The starting design was an 84-residue minibinder that laid two helices against its target, a polymerase nucleotidyl transferase domain-containing protein from Actinomycetota. Every structure and binding outcome described here was predicted by computation, and none was measured.

Target sequence: MDLGSPVLDIAPAVRGALLQALARLEQPVTRRRLAAAAGVAPGNASAVIEELIRAGLVSETIAGRSSMVVLNRDHLAAGPVLALAGLRGELIRRLRERLSSWPELHGAWLFGSVARGDADGDSDVDLLIVADELQANALHERLSRLQADVRSWTGNDLQLVEHSPSSWRKLVRAENPLVDQVRLDGIALAGDAASLLERQR

Starting binder sequence: MKLEEKLEKLEKEFIEDLKELFKRYGFRLKGIVEDFEEKGKSKEEFAEDVYNLLKWLENNVKHQYDFYLWLKQKAIKEYEEERR

In silico complex, binder last:
């Protein structure tokens, strides 16, 4: 699964990129801005945008001399496009649901490219946990099952970074770059994540 | 503390962190073997579990080494600033 742009798994190339960008945009934009948001050359985008307008999936509004385009949310295909585009959010929701009941967890975050929103089809799902009893069989079984489930849901690997509360406090006290990365871009999944990121006195 | 003594302390801490990581590896490998022998997992499922465990080990060794290097560079930089 393209973890940053999941529409590309179904609609590849320029069409997939434009649909993914349209799903993220809640307001009309110029064709040029749409092409930039999709990361495609304007010349490559033009014909595909016209096709989408002819299919009725994209609405066009003329404002003065500007053509403004937006996803037509009344179209029967819009729901499926939005659902595909939102699969990163679905992954986050499932991870929160699974991790919420683990008694060992003090905190858990997504970090790396998925958390930044710049992941692709080759990206791993990077998970940081702070937990008691890292050597306990019960925790290992839960982590192994989660890893298998993420592989089944996405086709991508779950990569784990694990700390005890004491080893995590050591990283925070030392101002390790991973701590700053999680503060900036991390997505909290479980536990008292905010208190674990507080600077030590 | 002298720079040399601080660097030696950081190295010892890194070695201890690696020892703890390899203990966790051993526990997980034992669990994978038990699952294969007791829970009827296929040979392919077993091989995938071992592969994923090795990827986990690689990722965490890199994380611990990068942290050690970062602390070392920080200590050297602070020493140089004090000499200005």
């Amino acid at each position: 699964m393209d973890l940053g742009s999941p529409v590309l798994d179904i609609a590849p190339a320029v069409r997939g990129a434009l649909l993914q960008a349209l799903a993220r945009l809640e307001q009309p934009v110029t064709r040029r801005r749409l092409a930039a948001a999709a990361g495609v050359a304007p010349g490559n985008a033009s014909a595909v945008i016209e096709e989408l307008i002819r299919a009725g999936l994209v609405s066009e509004t003329i404002a003065g001399r500007s053509s403004m385009v937006v996803l037509n949310r009344d179209h029967l295909a819009a729901g499926p496009v939005l659902a595909l585009a939102g699969l990163r959010g679905e992954l986050i929701r499932r991870l929160r649901e699974r991790l919420s009941s683990w008694p060992e967890l003090h905190g858990a975050w997504l970090f790396g490219s998925v958390a930044r929103g710049d992941a692709d089809g080759d990206s791993d799902v990077d998970l940081l946990i702070v937990a008691d009893e890292l050597q306990a069989n019960a925790l290992h079984e839960r982590l192994s099952r989660l890893q298998a489930d993420v592989r089944s849901w996405t086709g991508n690997d779950l990569q784990l970074v694990e700390h005890s509360p004491s080893s995590w406090r050591k990283l925070v006290r030392a101002e390790n770059p991973l701590v700053d990365q999680v503060r900036l871009d991390g997505i909290a999944l479980a536990g008292d994540a905010a208190s674990l990121l507080e600077r030590q006195r | 503390m002298k720079l040399e003594e601080k660097l030696e302390k950081l190295e010892k801490e890194f070695i201890e962190d690696l020892k703890e990581l390899f203990k966790r590896y051993g526990f997980r490998l034992k669990g994978i073997v038990e699952d294969f022998e007791e829970k009827g997992k296929s040979k392919e499922e077993f091989a995938e579990d071992v592969y994923n465990l090795l990827k986990w080990l690689e990722n965490n060794v890199k994380h611990q080494y990068d942290f050690y290097l970062w602390l070392k560079q920080k200590a050297i930089k602070e020493y140089e600033e004090e000499r200005r």

Helix 1 of the binder made largely charged contacts, pairing E13 and D17 with target K170, and R24 and R28 with target E162. Helix 2 ran along the target strand that includes L160 to H163, then continued to the helix and loop spanning target L171 to P177.

The first trial changed binder W56→N in helix 2. The tryptophan had rested against target L160 and E162 and hydrogen bonded to the latter. Introduced into the binder, the change improved predicted affinity, and the variant became the current lead. N56 sat against target Q159 and L160 and hydrogen bonded to the L160 backbone, while binder Y25 and N60 gained hydrogen bonds to target E162. A small amide probably suits the exposed backbone of this strand better than a bulky ring does.

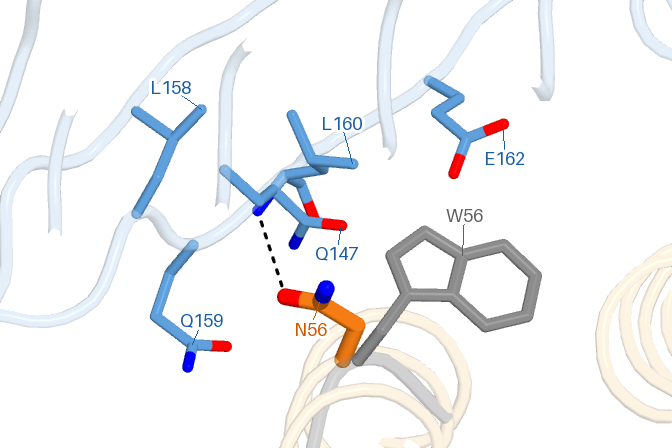
W56→N beside target Q159, L160 and E162, with the old side chain in gray, the new one in orange and target residues in blue. Only one of the repeated predictions is pictured each time, with dashes for its possible hydrogen bonds; only those that persist from model to model count as bonds in the text.

The next trial made K74→W, farther along binder helix 2, where the lysine had touched target A174. Relative to the current lead, the modelled interaction was stronger, and the change was carried forward alongside N56. W74 covered both A174 and E175 of the target. Its broad ring likely buried more of this surface, outweighing the loss of hydrogen bonds from binder N59 and N60 to the strand backbone.

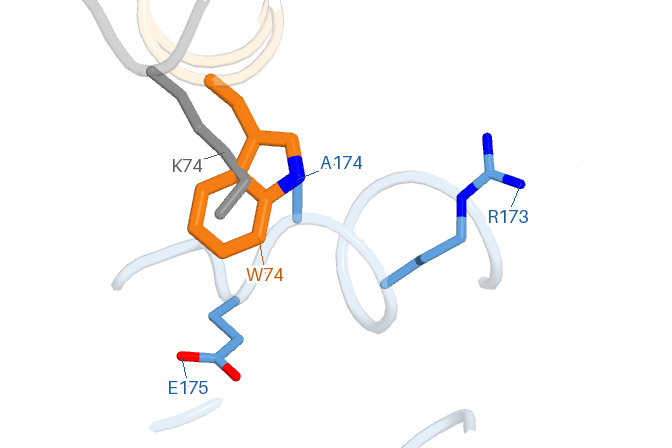
K74→W near target R173, A174 and E175.

Binder W70→F altered a tryptophan that lay on the target loop of E175, N176 and P177 and hydrogen bonded to the A174 backbone. Against the current lead, the variant was predicted to bind far more weakly, and it was set aside. F70 still reached target A174, N176 and P177, but phenylalanine has no ring NH to donate a hydrogen bond. Binder W74 also came away from target A174 and E175, suggesting that W70 helped seat its neighbour.

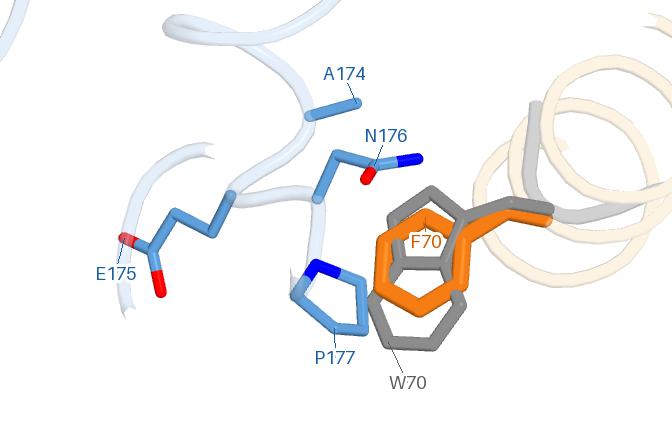
W70→F with target A174, E175, N176 and P177.

The F67→N trial replaced a binder ring that had contacted target H163, K170 and L171. With this change, computed affinity improved, and N67 joined N56 and W74 in the current lead. The asparagine stayed against target L171 and added a hydrogen bond to N176. Binder H63 now reached target L178, and binder L71 reached target L171, so the smaller polar residue may have let the surrounding helix settle more closely.

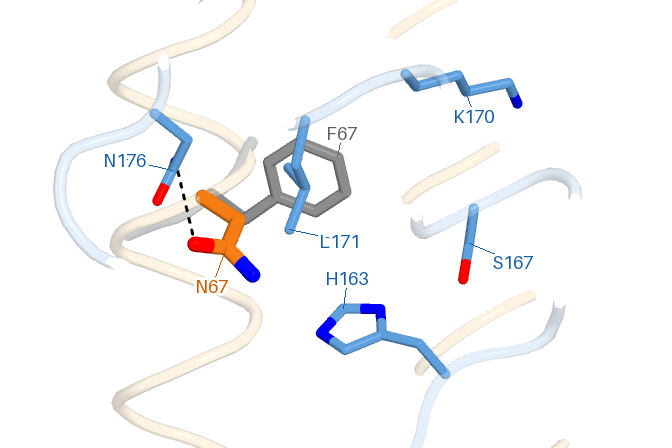
F67→N among target H163, K170, L171 and N176.

Binder K55→R exchanged one positive side chain for another. The lysine had formed salt bridges with target D124 and D157 and leaned on Q159. The change left the predicted interaction neither appreciably stronger nor weaker, so the current lead kept K55. Arginine preserved the salt bridges and gave up the Q159 contact. This acidic patch appeared to accept either way of supplying the charge.

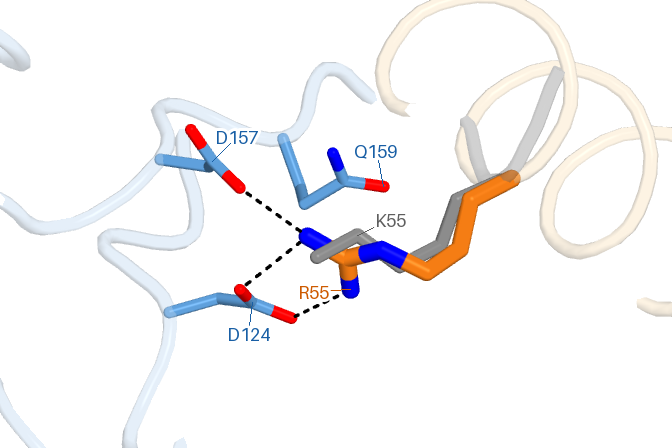
K55→R near target D124, D157 and Q159.

In the N60→Y trial, an aromatic ring replaced a binder amide that had hydrogen bonded to the backbone of target L160. The variant was expected to bind far more weakly than the current lead and was dropped. It could not be placed reliably on the target, so its contacts were unknown. Tyrosine may simply be too large for a spot where the helix passes close to the strand.

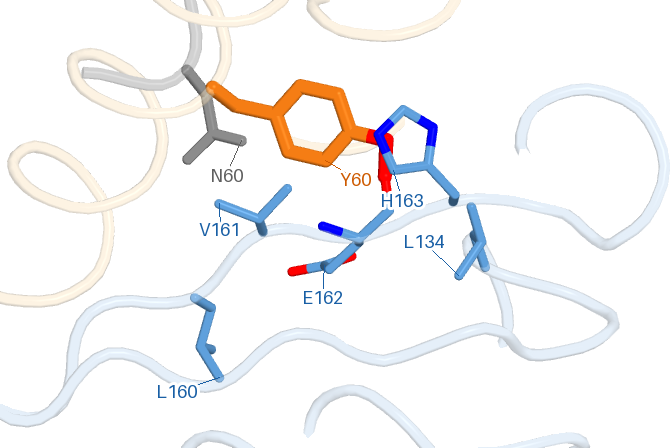
N60→Y beside target L160, V161, E162 and H163.

Binder W74→K restored the starting residue at a position where tryptophan had covered target A174 and E175. Introduced into the current lead, it severely compromised predicted affinity, and W74 stayed. The lysine hydrogen bonded to the A174 backbone but did not replace the ring's packing. Far away on helix 1, binder E20 lost its hydrogen bonds to target Q135, and binder F27 left target H140. Together with the earlier forward change, this suggested that W74 helps steady the whole pose.

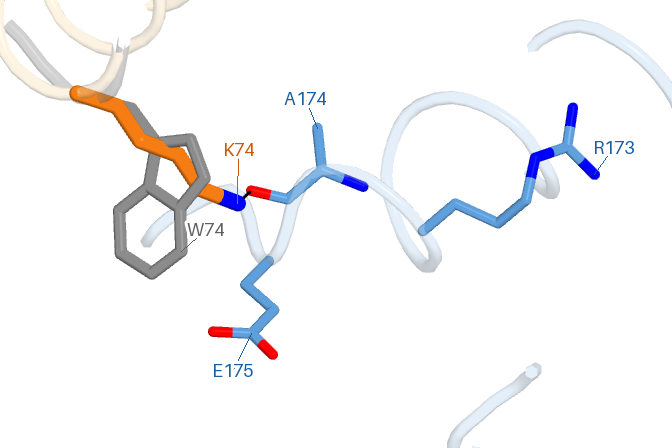
W74→K near target R173, A174 and E175, with the old binder laid onto the new pose.

The change N56→Q lengthened a binder side chain by one methylene. The asparagine had nestled against target Q159 and L160, bonding to Q159 through its own backbone and to the L160 backbone through its side chain. Relative to the current lead, the modelled interaction was weaker, and the change was not kept. Q56 still touched target Q159 but hydrogen bonded to Q147 and the L158 backbone instead, and the salt bridge from binder D49 to target R151 disappeared. The extra length apparently moved the amide out of register with L160.

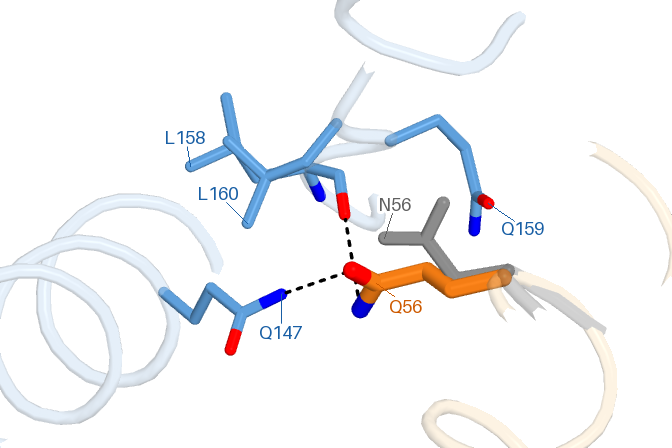
N56→Q with target Q147, L158, Q159 and L160.

On binder helix 1, R28→P replaced an arginine that lay against target H140, hydrogen bonded to it and formed a salt bridge with E162. Compared with the current lead, the variant bound far more weakly in the prediction and was discarded. No dependable arrangement of the complex emerged. Proline removes the charge and also tends to disrupt helices, and the trial could not separate these possible causes.

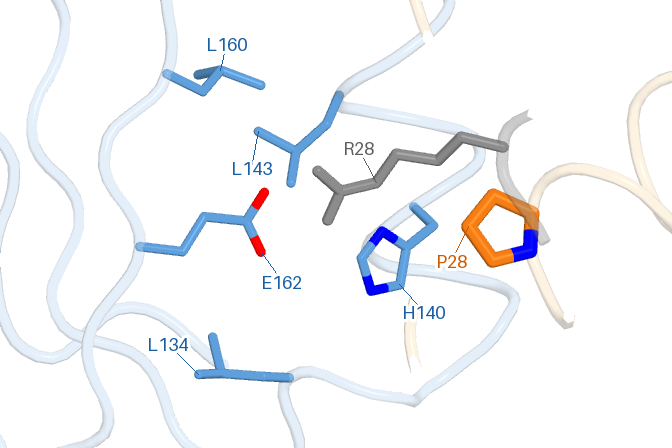
R28→P near target H140, L143 and E162.

Binder Y25→L changed a helix 1 residue that only grazed target L160 and E162. The substitution compromised computed affinity, so the current lead retained Y25. Leucine made no persistent contact with the target, and binder R28 no longer lay against target H140. The tyrosine may support neighbouring side chains, though its own faint contacts did not explain the loss well.

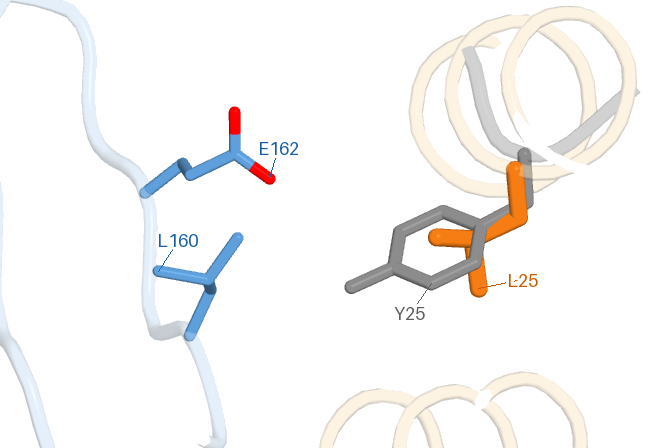
Y25→L beside target L160 and E162.

The N56→D trial swapped the binder amide that met target Q159 and the L160 backbone for a carboxylate of nearly the same shape. This made the predicted interaction far weaker than that of the current lead, which was unchanged. The variant's position on the target was too uncertain to read contacts from. Aspartate cannot donate a side-chain hydrogen bond, and its charge is costly to bury, either of which could have mattered against the strand.

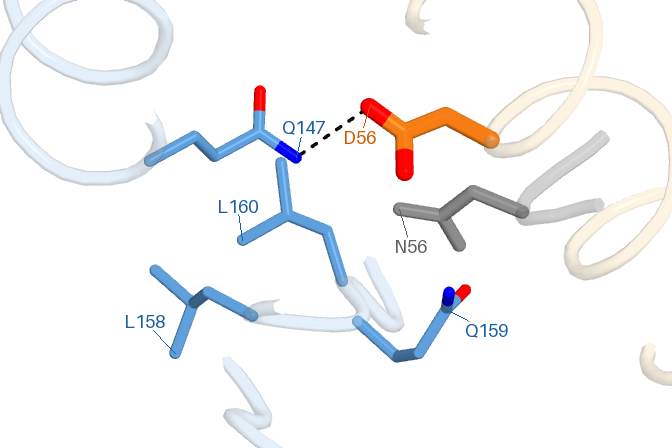
N56→D with target Q147, L158, Q159 and L160.

Binder N56→L put a nonpolar side chain of similar size in place of the same amide, again facing target Q159 and L160. Against the current lead, the variant was predicted to bind far more weakly and was not adopted. Leucine still contacted both residues but made none of the asparagine's hydrogen bonds. Binder D49 and N52 lost their contacts with target R151 and D157, respectively, and new bonds from binder N59 and N60 to the strand backbone did not compensate. Taken with tryptophan, glutamine and aspartate, this pointed to a need for a short, neutral amide able to bond to the L160 backbone.

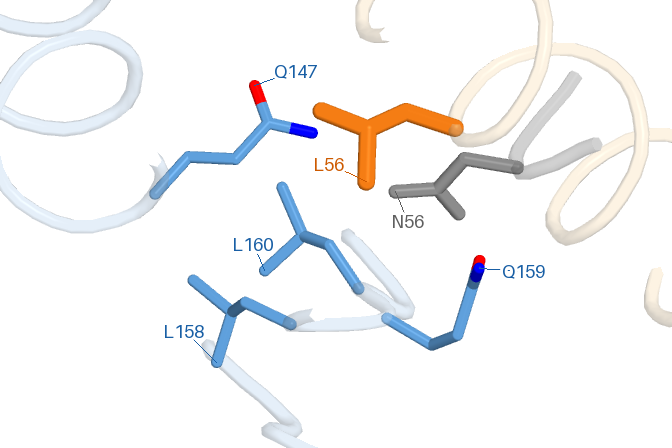
N56→L with target Q147, L158, Q159 and L160.

The change R24→I, on binder helix 1, replaced an arginine that stretched across target L134, Q135 and H140 and paired with E162. In the binder, it sharply reduced modelled affinity, and the current lead kept R24. Isoleucine touched only L134. The salt bridge from binder E13 to target K170 and the hydrogen bond from binder R28 to target H140 were also lost. Arginine's reach and charge probably both helped to position this helix.

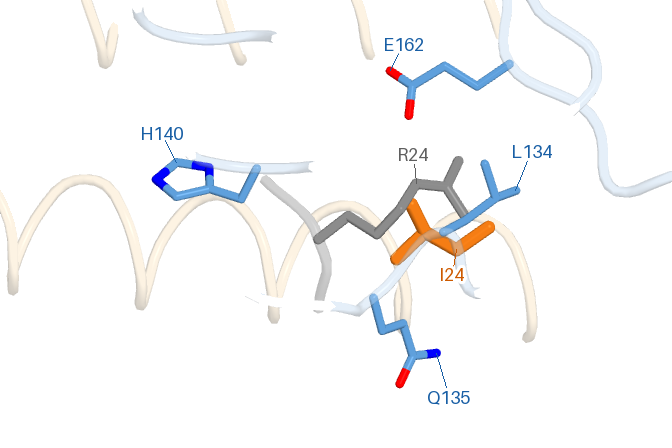
R24→I among target L134, Q135, H140 and E162.

Binder W70→F was then tried in the background containing N67. As before, the tryptophan had lain over target E175, N176 and P177 and bonded to the A174 backbone. Relative to the current lead, the computed interaction was weaker, by less than in the earlier trial, and W70 was retained. F70 touched all of these residues without the hydrogen bond, while binder L71 left target L171 and binder W74 left target E175. In both backgrounds, an aromatic ring alone seemed unable to stand in for the indole.

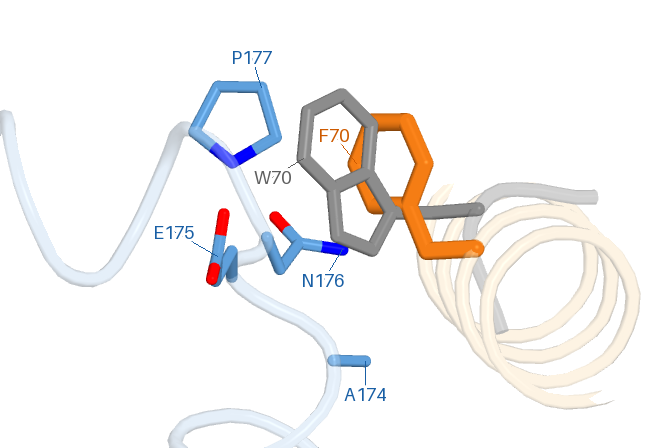
W70→F beside target A174, E175, N176 and P177.

Binder E48→D shortened a helix 2 residue whose backbone hydrogen bonded to target R151. The variant and the current lead were predicted to bind about equally, so E48 remained. D48 made the same bond, and side-chain length likely mattered little because the contact ran through the main chain.

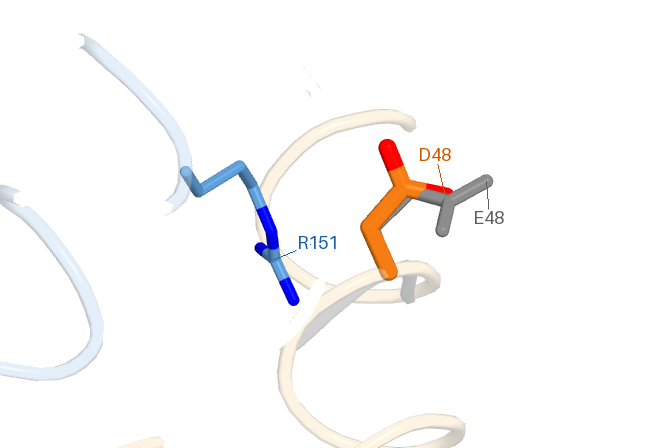
E48→D near target R151.

The best design overall carried W56→N, F67→N and K74→W. It was predicted to bind far better than the starting design, with a confidently modelled interface.

Final binder sequence: MKLEEKLEKLEKEFIEDLKELFKRYGFRLKGIVEDFEEKGKSKEEFAEDVYNLLKNLENNVKHQYDNYLWLKQWAIKEYEEERR

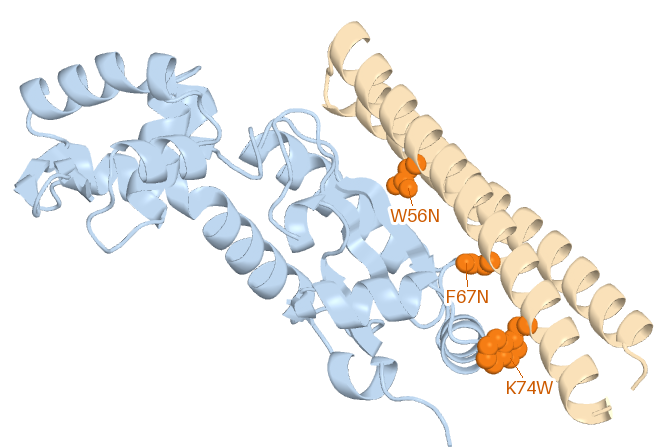
The whole final complex, with the target in pale blue, the binder in pale orange and the side chains that differ from the start as orange spheres.

Along the target strand around Q159 and L160, the predictions favored small, neutral amides that bond to the backbone, namely binder N56 and N60. Longer, aromatic, acidic and aliphatic residues all fared worse at position 56, as did tyrosine at 60. Toward target L171 to P177, they favored asparagine over phenylalanine at binder position 67, tryptophan at 70 for its combination of packing and hydrogen bonding, and tryptophan over lysine at 74 to cover A174 and E175.

The predictions also favored keeping binder R24 and R28 opposite target H140 and E162, with Y25 beside them. Lysine and arginine served about equally at binder position 55, facing target D124 and D157, as did glutamate and aspartate at 48. The changes to avoid, by these predictions, were those that gave up the hydrogen bonds to the backbone of target L160 or A174, put aliphatic residues at binder positions 24 or 25, or placed proline at 28.